Editing a helical minibinder against a Streptosporangiales response regulator

The target was a DNA-binding response regulator from Streptosporangiales, possibly just one domain of the full protein. Its binding site was a long, mostly helical surface, with a band of hydrophobic side chains interrupted by polar ones and charged residues at either end. No binder described here was made or assayed; all structures and effects on binding are predictions.

Target sequence: MCCGRHAEVLTQAHDAIRVVGDSLRVQQRLLALLNAACEEIRAECSPDPLPGGRREDAGHPAARYGLTGRERRVLELVAAGLTNRKIARLLRISEKTVRNHLHAVFAKLGVRSRTEAALVAVRENLLNG

Starting binder sequence: MKRRRRRRKLRKLEYLIKLTRLLLKESKNFEREYRNTKGSEEELEKFLKKVRKYARAWKKNKKESEEVLKE

Computed backbone of the complex, before any changes:
């Protein structure tokens, strides 16, 4: 009888840990959604909200590369020499979000590094805005 | 103007983010505690009680977060 009860409690503990493990994924996803919602509200306070790449100001050089308004802003701060941590703090977003924006900027500019992105931004006059 | 409504929602989201991070940390603590449990029936029952309390807090936080995200 003692072995049966101990085995039953062990089974319940194992099941409880599986449920805790499943909740980890949900919590991480929920955290990402909550952070994204915060970022959307903070972006609405920007003086120049830019929907998708099709809505860039006509004639702005950044439109040639398909940069969104948020991506252009991140590039501006990179070219000004701010670290990802400082950019995240200034824009009130996570460092992960800054890195995601930079990854998209690198792809759109056809560059592989932060230094190259800054050089392209200066050479192509992408920061006037 | 929707500025007051946006600011109120932002504060709700920031609060829910803080709570979600605390619950995530607690989840990781439970996984570590389970691995370190020596397996006595008494220790396992204490562990189960803690996990059940956590589960209730998580369920409430998840529901509240989902409601704010739908606003």
């Amino acid at each position: 009888m003692c072995c049966g009860r101990h085995a039953e409690v062990l089974t319940q503990a194992h099941d409880a840990i599986r449920v805790v493990g499943d909740s980890l994924r949900v919590q991480q996803r929920l955290l990402a959604l909550l952070n994204a919602a915060c970022e959307e509200i903070r972006a609405e306070c920007s003086p120049d909200p830019l929907p998708g790449g099709r809505r860039e100001d006509a004639g702005h050089p950044a439109a040639r590369y398909g940069l969104t308004g948020r991506e252009r802003r991140v590039l501006e701060l990179v070219a000004a020499g701010l670290t990802n941590r400082k950019i995240a703090r200034l824009l009130r977003i996570s460092e992960k979000t800054v890195r995601n924006h930079l990854h998209a900027v690198f792809a759109k500019l056809g560059v592989r590094s932060r230094t190259e992105a800054a050089l392209v931004a200066v050479r192509e006059n992408l920061l006037n805005g | 103007m929707k500025r007051r409504r946006r600011r109120r929602k932002l504060r709700k989201l920031e609060y829910l983010i803080k709570l979600t991070r605390l619950l995530l940390k607690e989840s990781k603590n439970f996984e570590r505690e389970y691995r370190n449990t020596k397996g006595s029936e008494e220790e396992l029952e204490k562990f189960l009680k803690k996990v059940r309390k956590y589960a209730r807090a998580w369920k409430k936080n998840k529901k509240e977060s989902e409601e704010v995200l739908k606003e």

The 71-residue binder had two helices joined by a short loop. On helix 1, Leu10, Leu13 and Ile17 covered the target from Leu31 to Arg42, while Tyr34 lay against target Ala13 and Ile17. Helix 2 ran from target Arg5 to Leu34, with binder Trp58 near the middle of the site. Each mutant was built from, and compared with, the best design so far, called the template. Edits always refer to the binder.

For the L24N/V51M mutant, the interface was predicted to bind about as well as the template's. Leu24 on helix 1 had rested against target Leu24, Gln27 and Gln28. Asn24 hydrogen-bonded to both glutamines, whose amides are natural partners for its own. On helix 2, Met51 kept the valine's contact with target Ala16 and reached Val20 too, while binder Leu16 lost target Leu34. Gains and losses may have cancelled, and neither edit was kept.

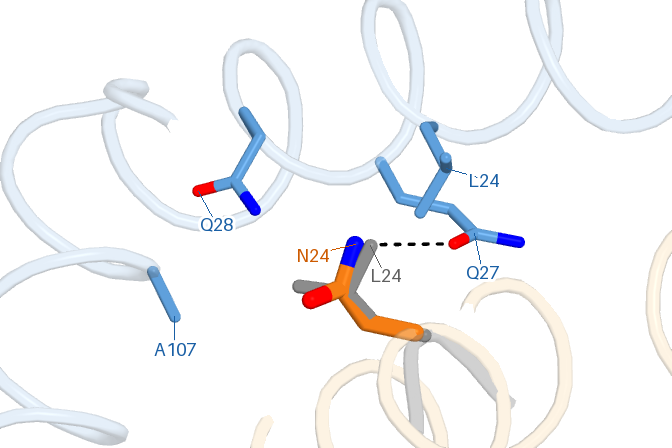
L24N beside target Leu24, Gln27 and Gln28, with the old side chain in gray, the new one in orange and target residues in blue. Dashes in these pictures mark polar contacts in a single prediction; the text goes by what most predictions agree on, which may be fewer bonds.

L10F/R21F/L48S/W58Y was evaluated for its effect on binding, and the prediction was strongly unfavorable. The mutant could not be placed reliably on the target, so only the old contacts offered clues. On helix 1, Leu10 had sat among target Cys38, Ile41 and Arg42, and Arg21 against Leu31. On helix 2, Leu48 had covered target Gln12 and Ala13, and Trp58 had spanned Ser23, Val26, Gln27 and Leu30. The edits added bulk to one helix and removed it from the other, and any of them could have spoiled the fit.

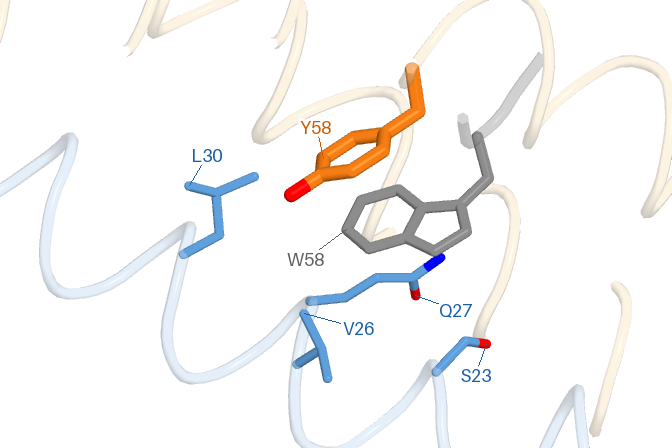
W58Y overlaid on the template's pose, with target Ser23, Val26, Gln27 and Leu30.

Versus the template, the Y34W/A55L mutant was predicted to be much the weaker binder. Its position on the target was uncertain. Tyr34 had lain against target Ala13 and Ile17, whereas Ala55 on helix 2 had had no lasting target contact. Both replacements were larger, so crowding at the interface or within the binder was possible, but the contacts did not identify a cause.

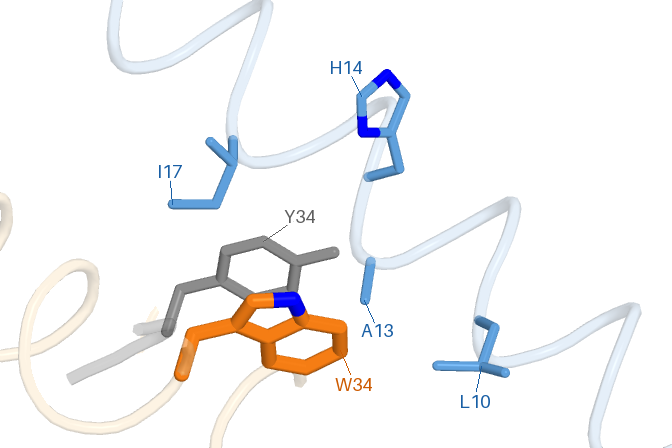
Y34W overlaid on the template's pose, with target Leu10, Ala13, His14 and Ile17.

Edited by K9D/L13Y/F30Y/E45D, the binder was expected to bind far less strongly. Lys9 had laid its long side chain against target Ile41, and the short Asp9 lost that contact. Leu13 had fitted against target Ala37 and Cys38; Tyr13 left Cys38 and spread over Leu34, Ala37 and Ile41. On helix 2, Asp45 kept the glutamate's salt bridge to target Arg5 but no longer reached Val9. Tyr30, like the phenylalanine, only grazed the target. Shortened side chains and an ill-fitting ring were both plausible causes.

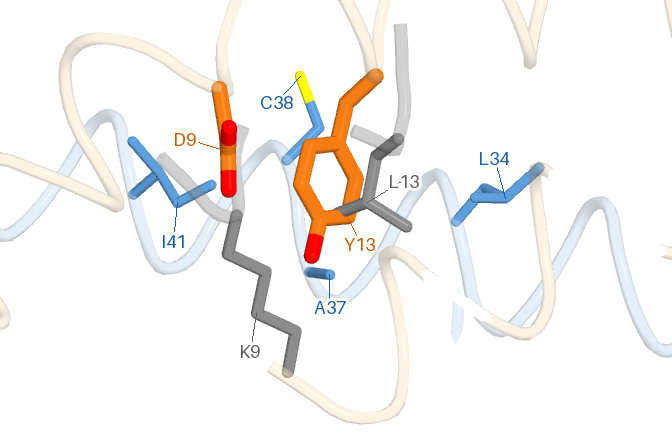
L13Y and K9D with target Leu34, Ala37, Cys38 and Ile41.

The predicted affinity of L13F/T20Y marked a steep decline from the template. No dependable pose emerged. Both edits put rings on the contact face of helix 1, where Leu13 had met target Ala37 and Cys38, and Thr20 had met Leu31. A helix lying close against its partner may have little room for such bulk. This second poor result with an aromatic at position 13 was suggestive, though other edits accompanied it both times.

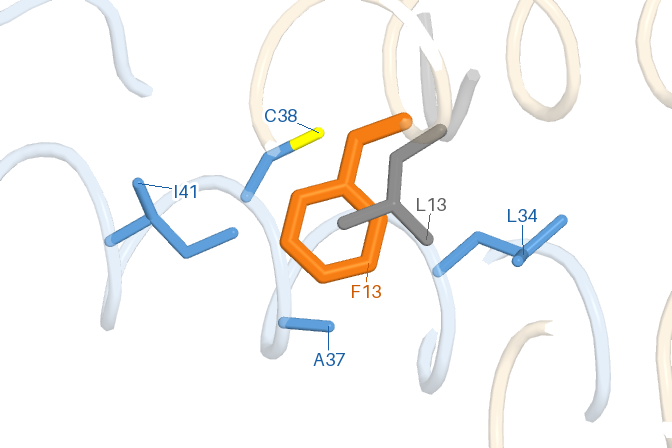
L13F overlaid on the template's pose, with target Leu34, Ala37, Cys38 and Ile41.

For Y34W/K62A, the computed call was much worse. Trp34 retained the tyrosine's contacts with target Ala13 and Ile17 and added His14, so it showed no obvious defect. Lys62 on helix 2 had rested on target Val26, whereas Ala62 merely brushed Leu30. A lysine's hydrocarbon stem can cover a hydrophobic neighbor, and losing that cover may have mattered, although the edits were not separated.

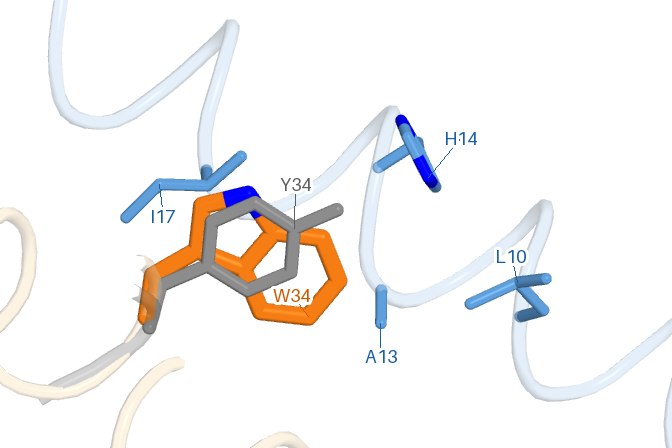
Y34W with target Leu10, Ala13, His14 and Ile17.

With L23H/E31W, the modelled interface bound much as before. His23 on helix 1 stayed at the margin of target Gln27, as the leucine had. Trp31 kept the glutamate's contact with target Ile17 and extended over Gly21, where the absence of a side chain presumably left room for a ring. The extra coverage brought no clear benefit, and the template stayed.

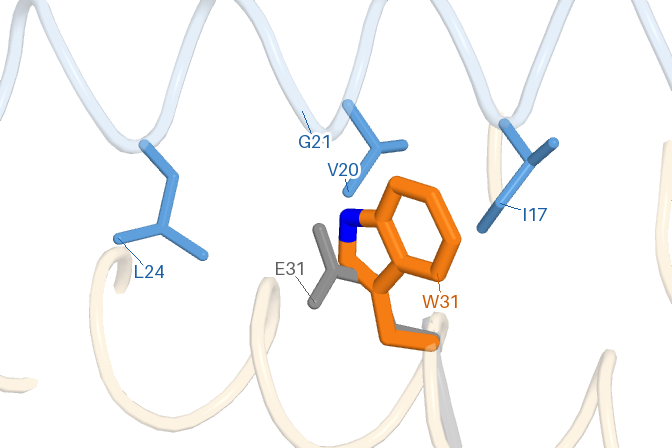
E31W with target Ile17, Val20, Gly21 and Leu24.

Evaluation of L23M/L24F/E41Y/L69A gave a strongly unfavorable binding prediction. Met23 remained peripheral, and Phe24 met the same target residues as the leucine. The clearer changes were at the ends of helix 2. Tyr41 lay against target Arg5, His6 and Val9 but could not keep the glutamate's salt bridge to Arg5, and binder Glu45 lost its own bridge as well. Leu69 had covered target Leu33 and Leu34, which Ala69 could hardly reach. Binder Ile17 also lost target Leu31. Reduced cover of these leucines was a plausible cost, though no single edit could be blamed.

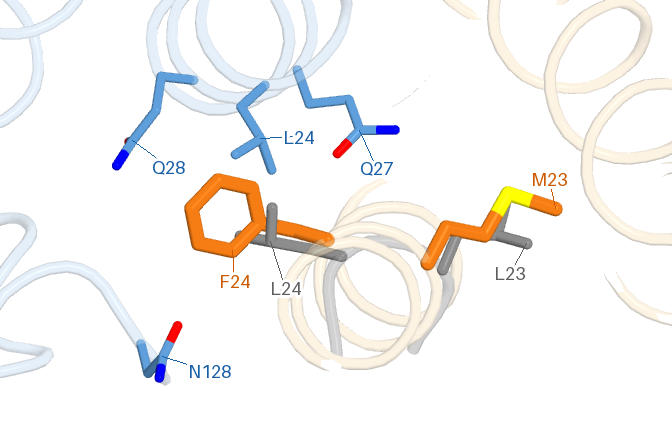
L24F and L23M near target Leu24, Gln27 and Gln28.

Against the template, L10A/L24T/S27Q/E31K was probably a far weaker binder, according to the prediction. It lacked a trustworthy pose. All four edits lay on helix 1. Alanine removed most of the side chain that had fitted among target Cys38, Ile41 and Arg42, and threonine put a less helix-friendly residue opposite the target's glutamines. Glutamine needed more room than Ser27, which had touched target Leu24 and hydrogen-bonded to Gln27. Lysine reversed the charge beside target Ile17. Their shares in the decline were unresolved.

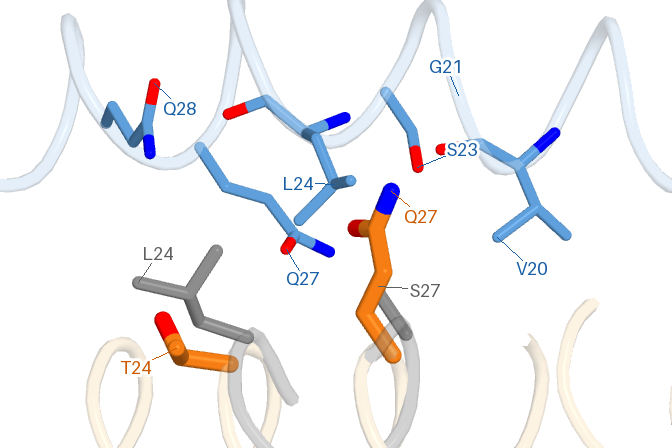
S27Q and L24T overlaid on the template's pose, with target Val20, Ser23, Leu24, Gln27 and Gln28.

With the edits S27G/S65A, the binder was predicted to bind more strongly. Gly27 gave up the serine's hydrogen bond to target Gln27 and only skimmed Val20 and Leu24. Near the end of helix 2, Ala65 kept the serine's contacts with target Leu30 and Leu34. Alanine favors helices and suits leucine neighbors better than a hydroxyl does, while glycine may have eased a close approach. Elsewhere, binder Leu44 shifted from target Val9 to His6, Leu48 lost target Ala13, and Glu45 lost its salt bridge to target Arg5. The gain thus seemed to reflect fit more than added contacts. Both edits were carried into the new template.

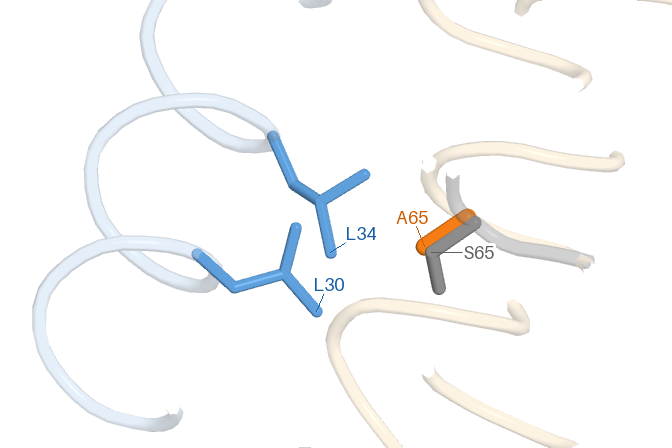
S65A with target Leu30 and Leu34.

The computed affinity of L16Y/K38E showed no real departure from this template. Tyr16 on helix 1 lay against target Leu34 just as the leucine had, suggesting room for a ring there. Loop position 38 had no persistent target contact with either charge. Binder Glu45 regained its salt bridge to target Arg5 without evident benefit, and the edits were dropped.

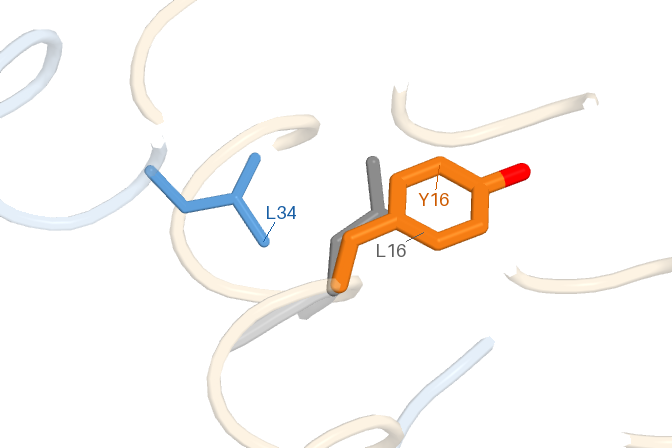
L16Y with target Leu34.

T20E/Y34R drew a prediction of much worse binding. The complex could not be modelled with confidence. Thr20 had touched target Leu31, and Tyr34 in this template had covered target Ala13, His14 and Ile17. Both edits put charges against largely nonpolar surface, where shedding water is costly without an opposite charge nearby. That offered a likely explanation for either edit.

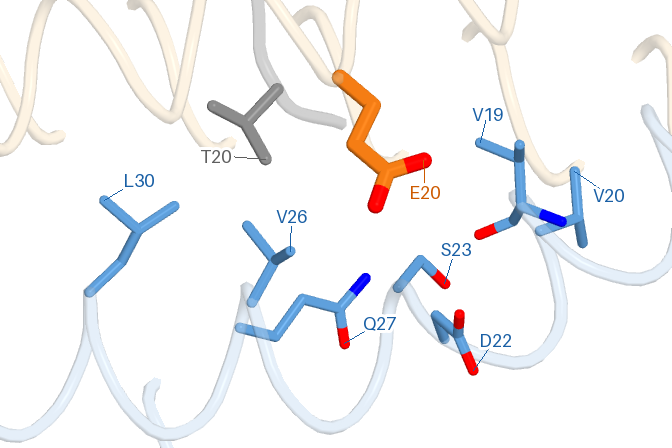
T20E with target residues including Ser23, Val26, Gln27 and Leu30.

For the V51R/W58Q mutant, the interface was predicted to bind far worse. Val51 had sat on target Ala16; Arg51 extended to Val19 and Val20, bringing a charge to a hydrophobic patch where methionine had earlier been tolerated. Gln58 hydrogen-bonded to target Ser23 and touched Gln27, but abandoned the tryptophan's contacts with Val26 and Leu30. Binder Tyr54 also lost target Val20, and Arg52 lost its hydrogen bond to target Gln12. New polar contacts apparently could not replace the nonpolar packing along helix 2.

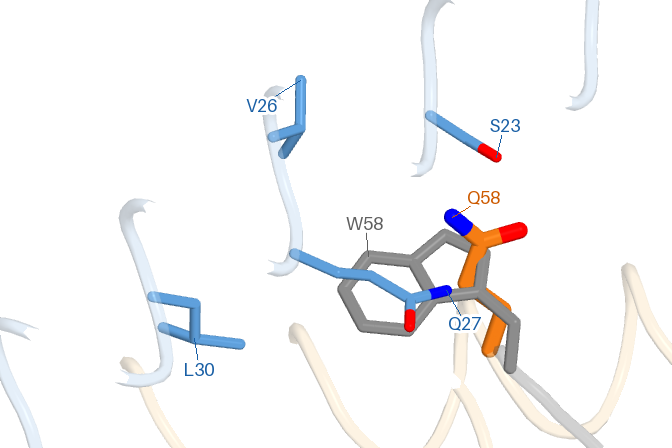
W58Q with target Ser23, Val26, Gln27 and Leu30.

R7M/L23F/L24N/E31Q was evaluated next, and the predicted effect on binding was favorable. Arg7 had made no lasting contact, whereas Met7 reached target Cys45, a suitable nonpolar partner just beyond the target helix. Asn24 replaced leucine packing with hydrogen bonds to target Gln27 and the backbone of target Leu24. The uncharged Gln31 settled onto target Ile17, which the glutamate had only grazed in this template, and Phe23 remained marginal. Binder Arg6 gained target Ile41, although Trp58 lost target Ser23 and Val26, and Ala65 lost target Leu34. L24N had appeared earlier in a neutral mutant, so it could not simply be given the credit. All four edits entered the template.

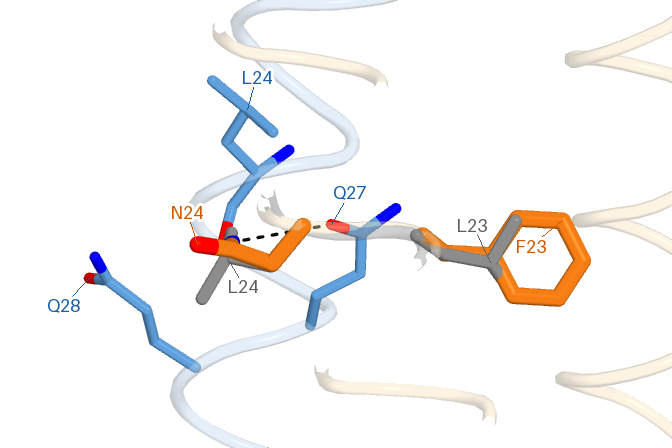
L24N and L23F with target Leu24, Gln27 and Gln28.

Versus the updated template, K18R/K25R/Y34W/S40G was predicted to be about an equally good binder. Arg18 and Arg25 on helix 1 held no steady target contacts, much like the lysines, and loop position 40 still only brushed target His6. Trp34 covered target Ala13, His14 and Ile17 but lacked the tyrosine's hydrogen bond to His14. Tryptophan was therefore tolerated here, so the earlier declines may have come from its companion edits or the different template. Nothing was carried forward.

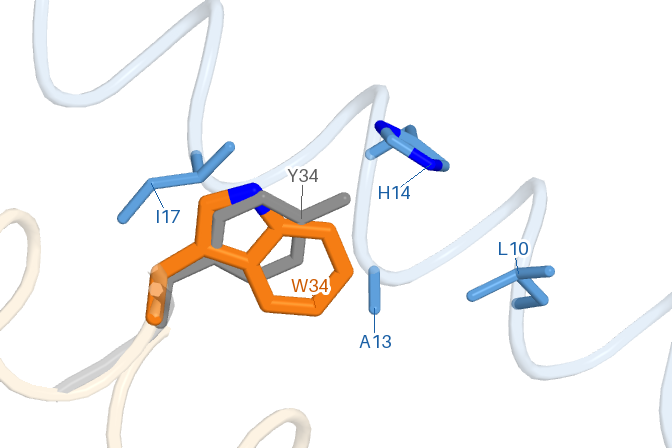
Y34W beside target Leu10, Ala13, His14 and Ile17.

Edited by L13Q/K18R, the binder was expected to bind about as strongly. Gln13 kept target Ala37 and exchanged Cys38 for Leu34, while Arg18 lost the lysine's faint contact with target Val122. Since a flexible polar residue was accepted at position 13 and both aromatic mutants had fared badly, shape may have mattered more there than hydrophobicity. The template was unchanged.

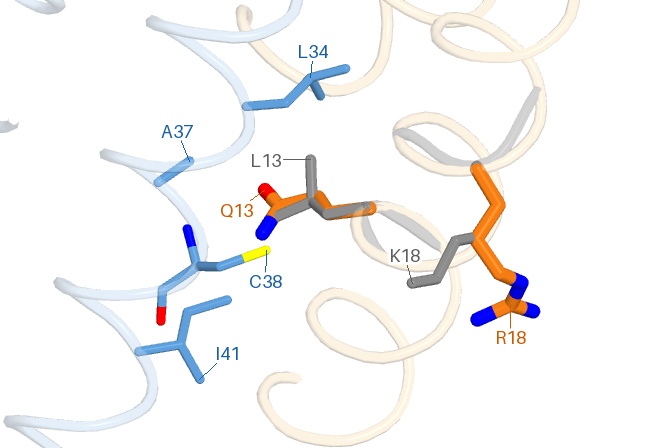
L13Q and K18R, with target Leu34, Ala37, Cys38 and Ile41.

Predicted affinity for Y34W/E41L stayed level with the template's. Trp34 again preserved the packing without the hydrogen bond to target His14. At the start of helix 2, Leu41 gave up the salt bridge to target Arg5 but still lay against Arg5 and His6, and added Val9. Nonpolar contact may have compensated for an exposed ion pair of modest value. Neither edit was retained.

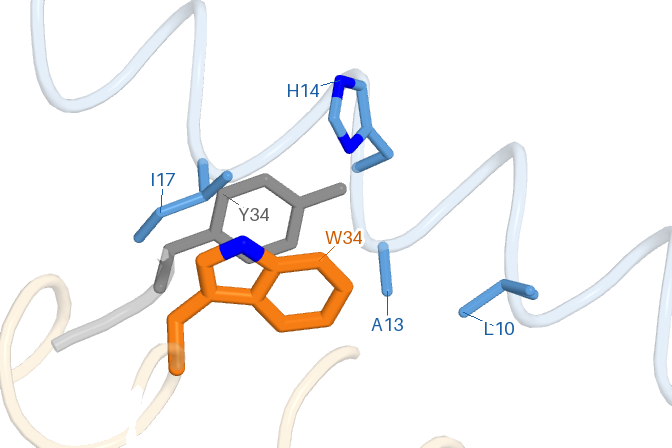
Y34W and the neighboring target Leu10, Ala13, His14 and Ile17.

For L19W/Y54W/W58H/A65I, the computed call was worse. Leu19 on helix 1 had touched target Leu119, a contact that Trp19 lost. Trp54 kept target Val20 and added Ser23 but lacked the tyrosine's hydrogen bond to Gln27. The smaller His58 hydrogen-bonded to target Gln27 while leaving Leu30, and Ile65 touched both Leu30 and Leu34. Binder Asn24 also lost a hydrogen bond to target Gln27, and Gln31 lost target Ile17. Disruption around the target's Gln27 and Leu30 may have outweighed the added packing.

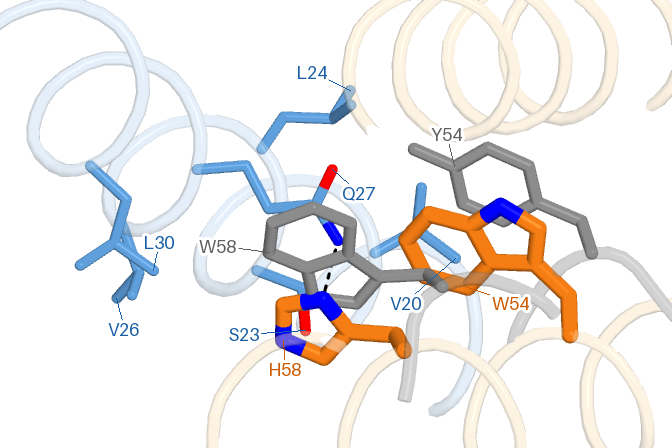
W58H and Y54W with target Val20, Ser23, Leu24, Val26, Gln27 and Leu30.

With K18R/K25R/Y34W/E41I, the interface was predicted to bind essentially no differently. Arg18 hydrogen-bonded to the backbone of target Ala107, while Arg25 came near target Arg112, a potentially repulsive pairing. Trp34 packed as before, again without the bond to target His14. Ile41 touched only target His6, so the salt bridge to Arg5 once more appeared dispensable. The template was kept.

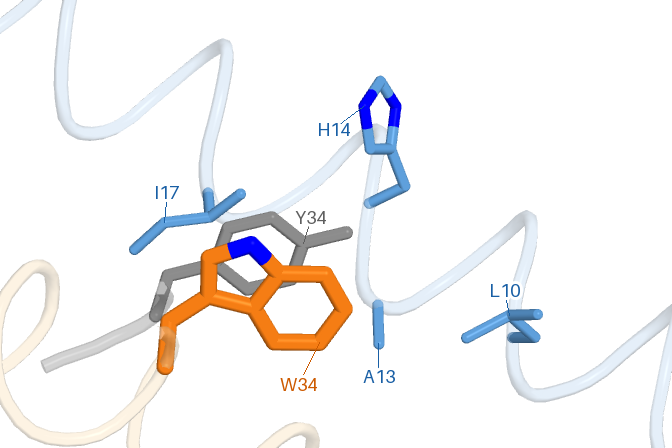
Y34W shown with target Leu10, Ala13, His14 and Ile17.

The best design overall was the starting binder with R7M/L23F/L24N/S27G/E31Q/S65A. It was predicted to bind better than the start, and its interface was modelled with confidence.

Final binder sequence: MKRRRRMRKLRKLEYLIKLTRLFNKEGKNFQREYRNTKGSEEELEKFLKKVRKYARAWKKNKKEAEEVLKE

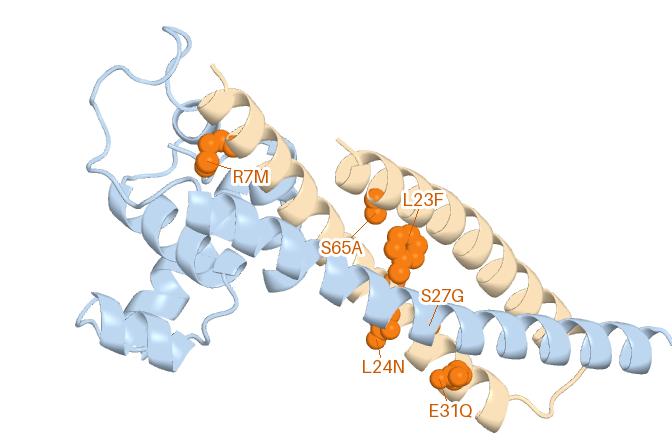
The whole final complex, with the target in pale blue, the binder in pale orange and side chains that differ from the start as orange spheres.

The predictions favored close, mostly nonpolar packing along both binder helices, though every mutant combined edits and preferences at single positions remained inferences. On helix 1, Leu10, a slim side chain at 13, Ile17 and a small, uncharged residue at 20 covered the target from Leu31 to Arg42. Position 34 suited tyrosine or, in the best template, tryptophan over target Ala13, His14 and Ile17. On helix 2, a nonpolar residue at 51, Trp58, Lys62 and Leu69 followed the target from Ala16 to Leu34, and every mutant that replaced Trp58 was predicted to bind worse.

The predicted gains came with Gly27 and Ala65 together, then with Met7, Phe23, Asn24 and Gln31 together. Target Gln27 offered hydrogen bonds to binder Asn24 and Tyr54. Binder Arg6 and Glu14 paired with target Glu44 and Arg42, but were never varied, while the salt bridges to target Arg5 seemed individually expendable. The predictions argued against rings at binder positions 10, 13 and 20, charges at 20, 34 and 51, and smaller side chains at 10, 58, 62 and 69.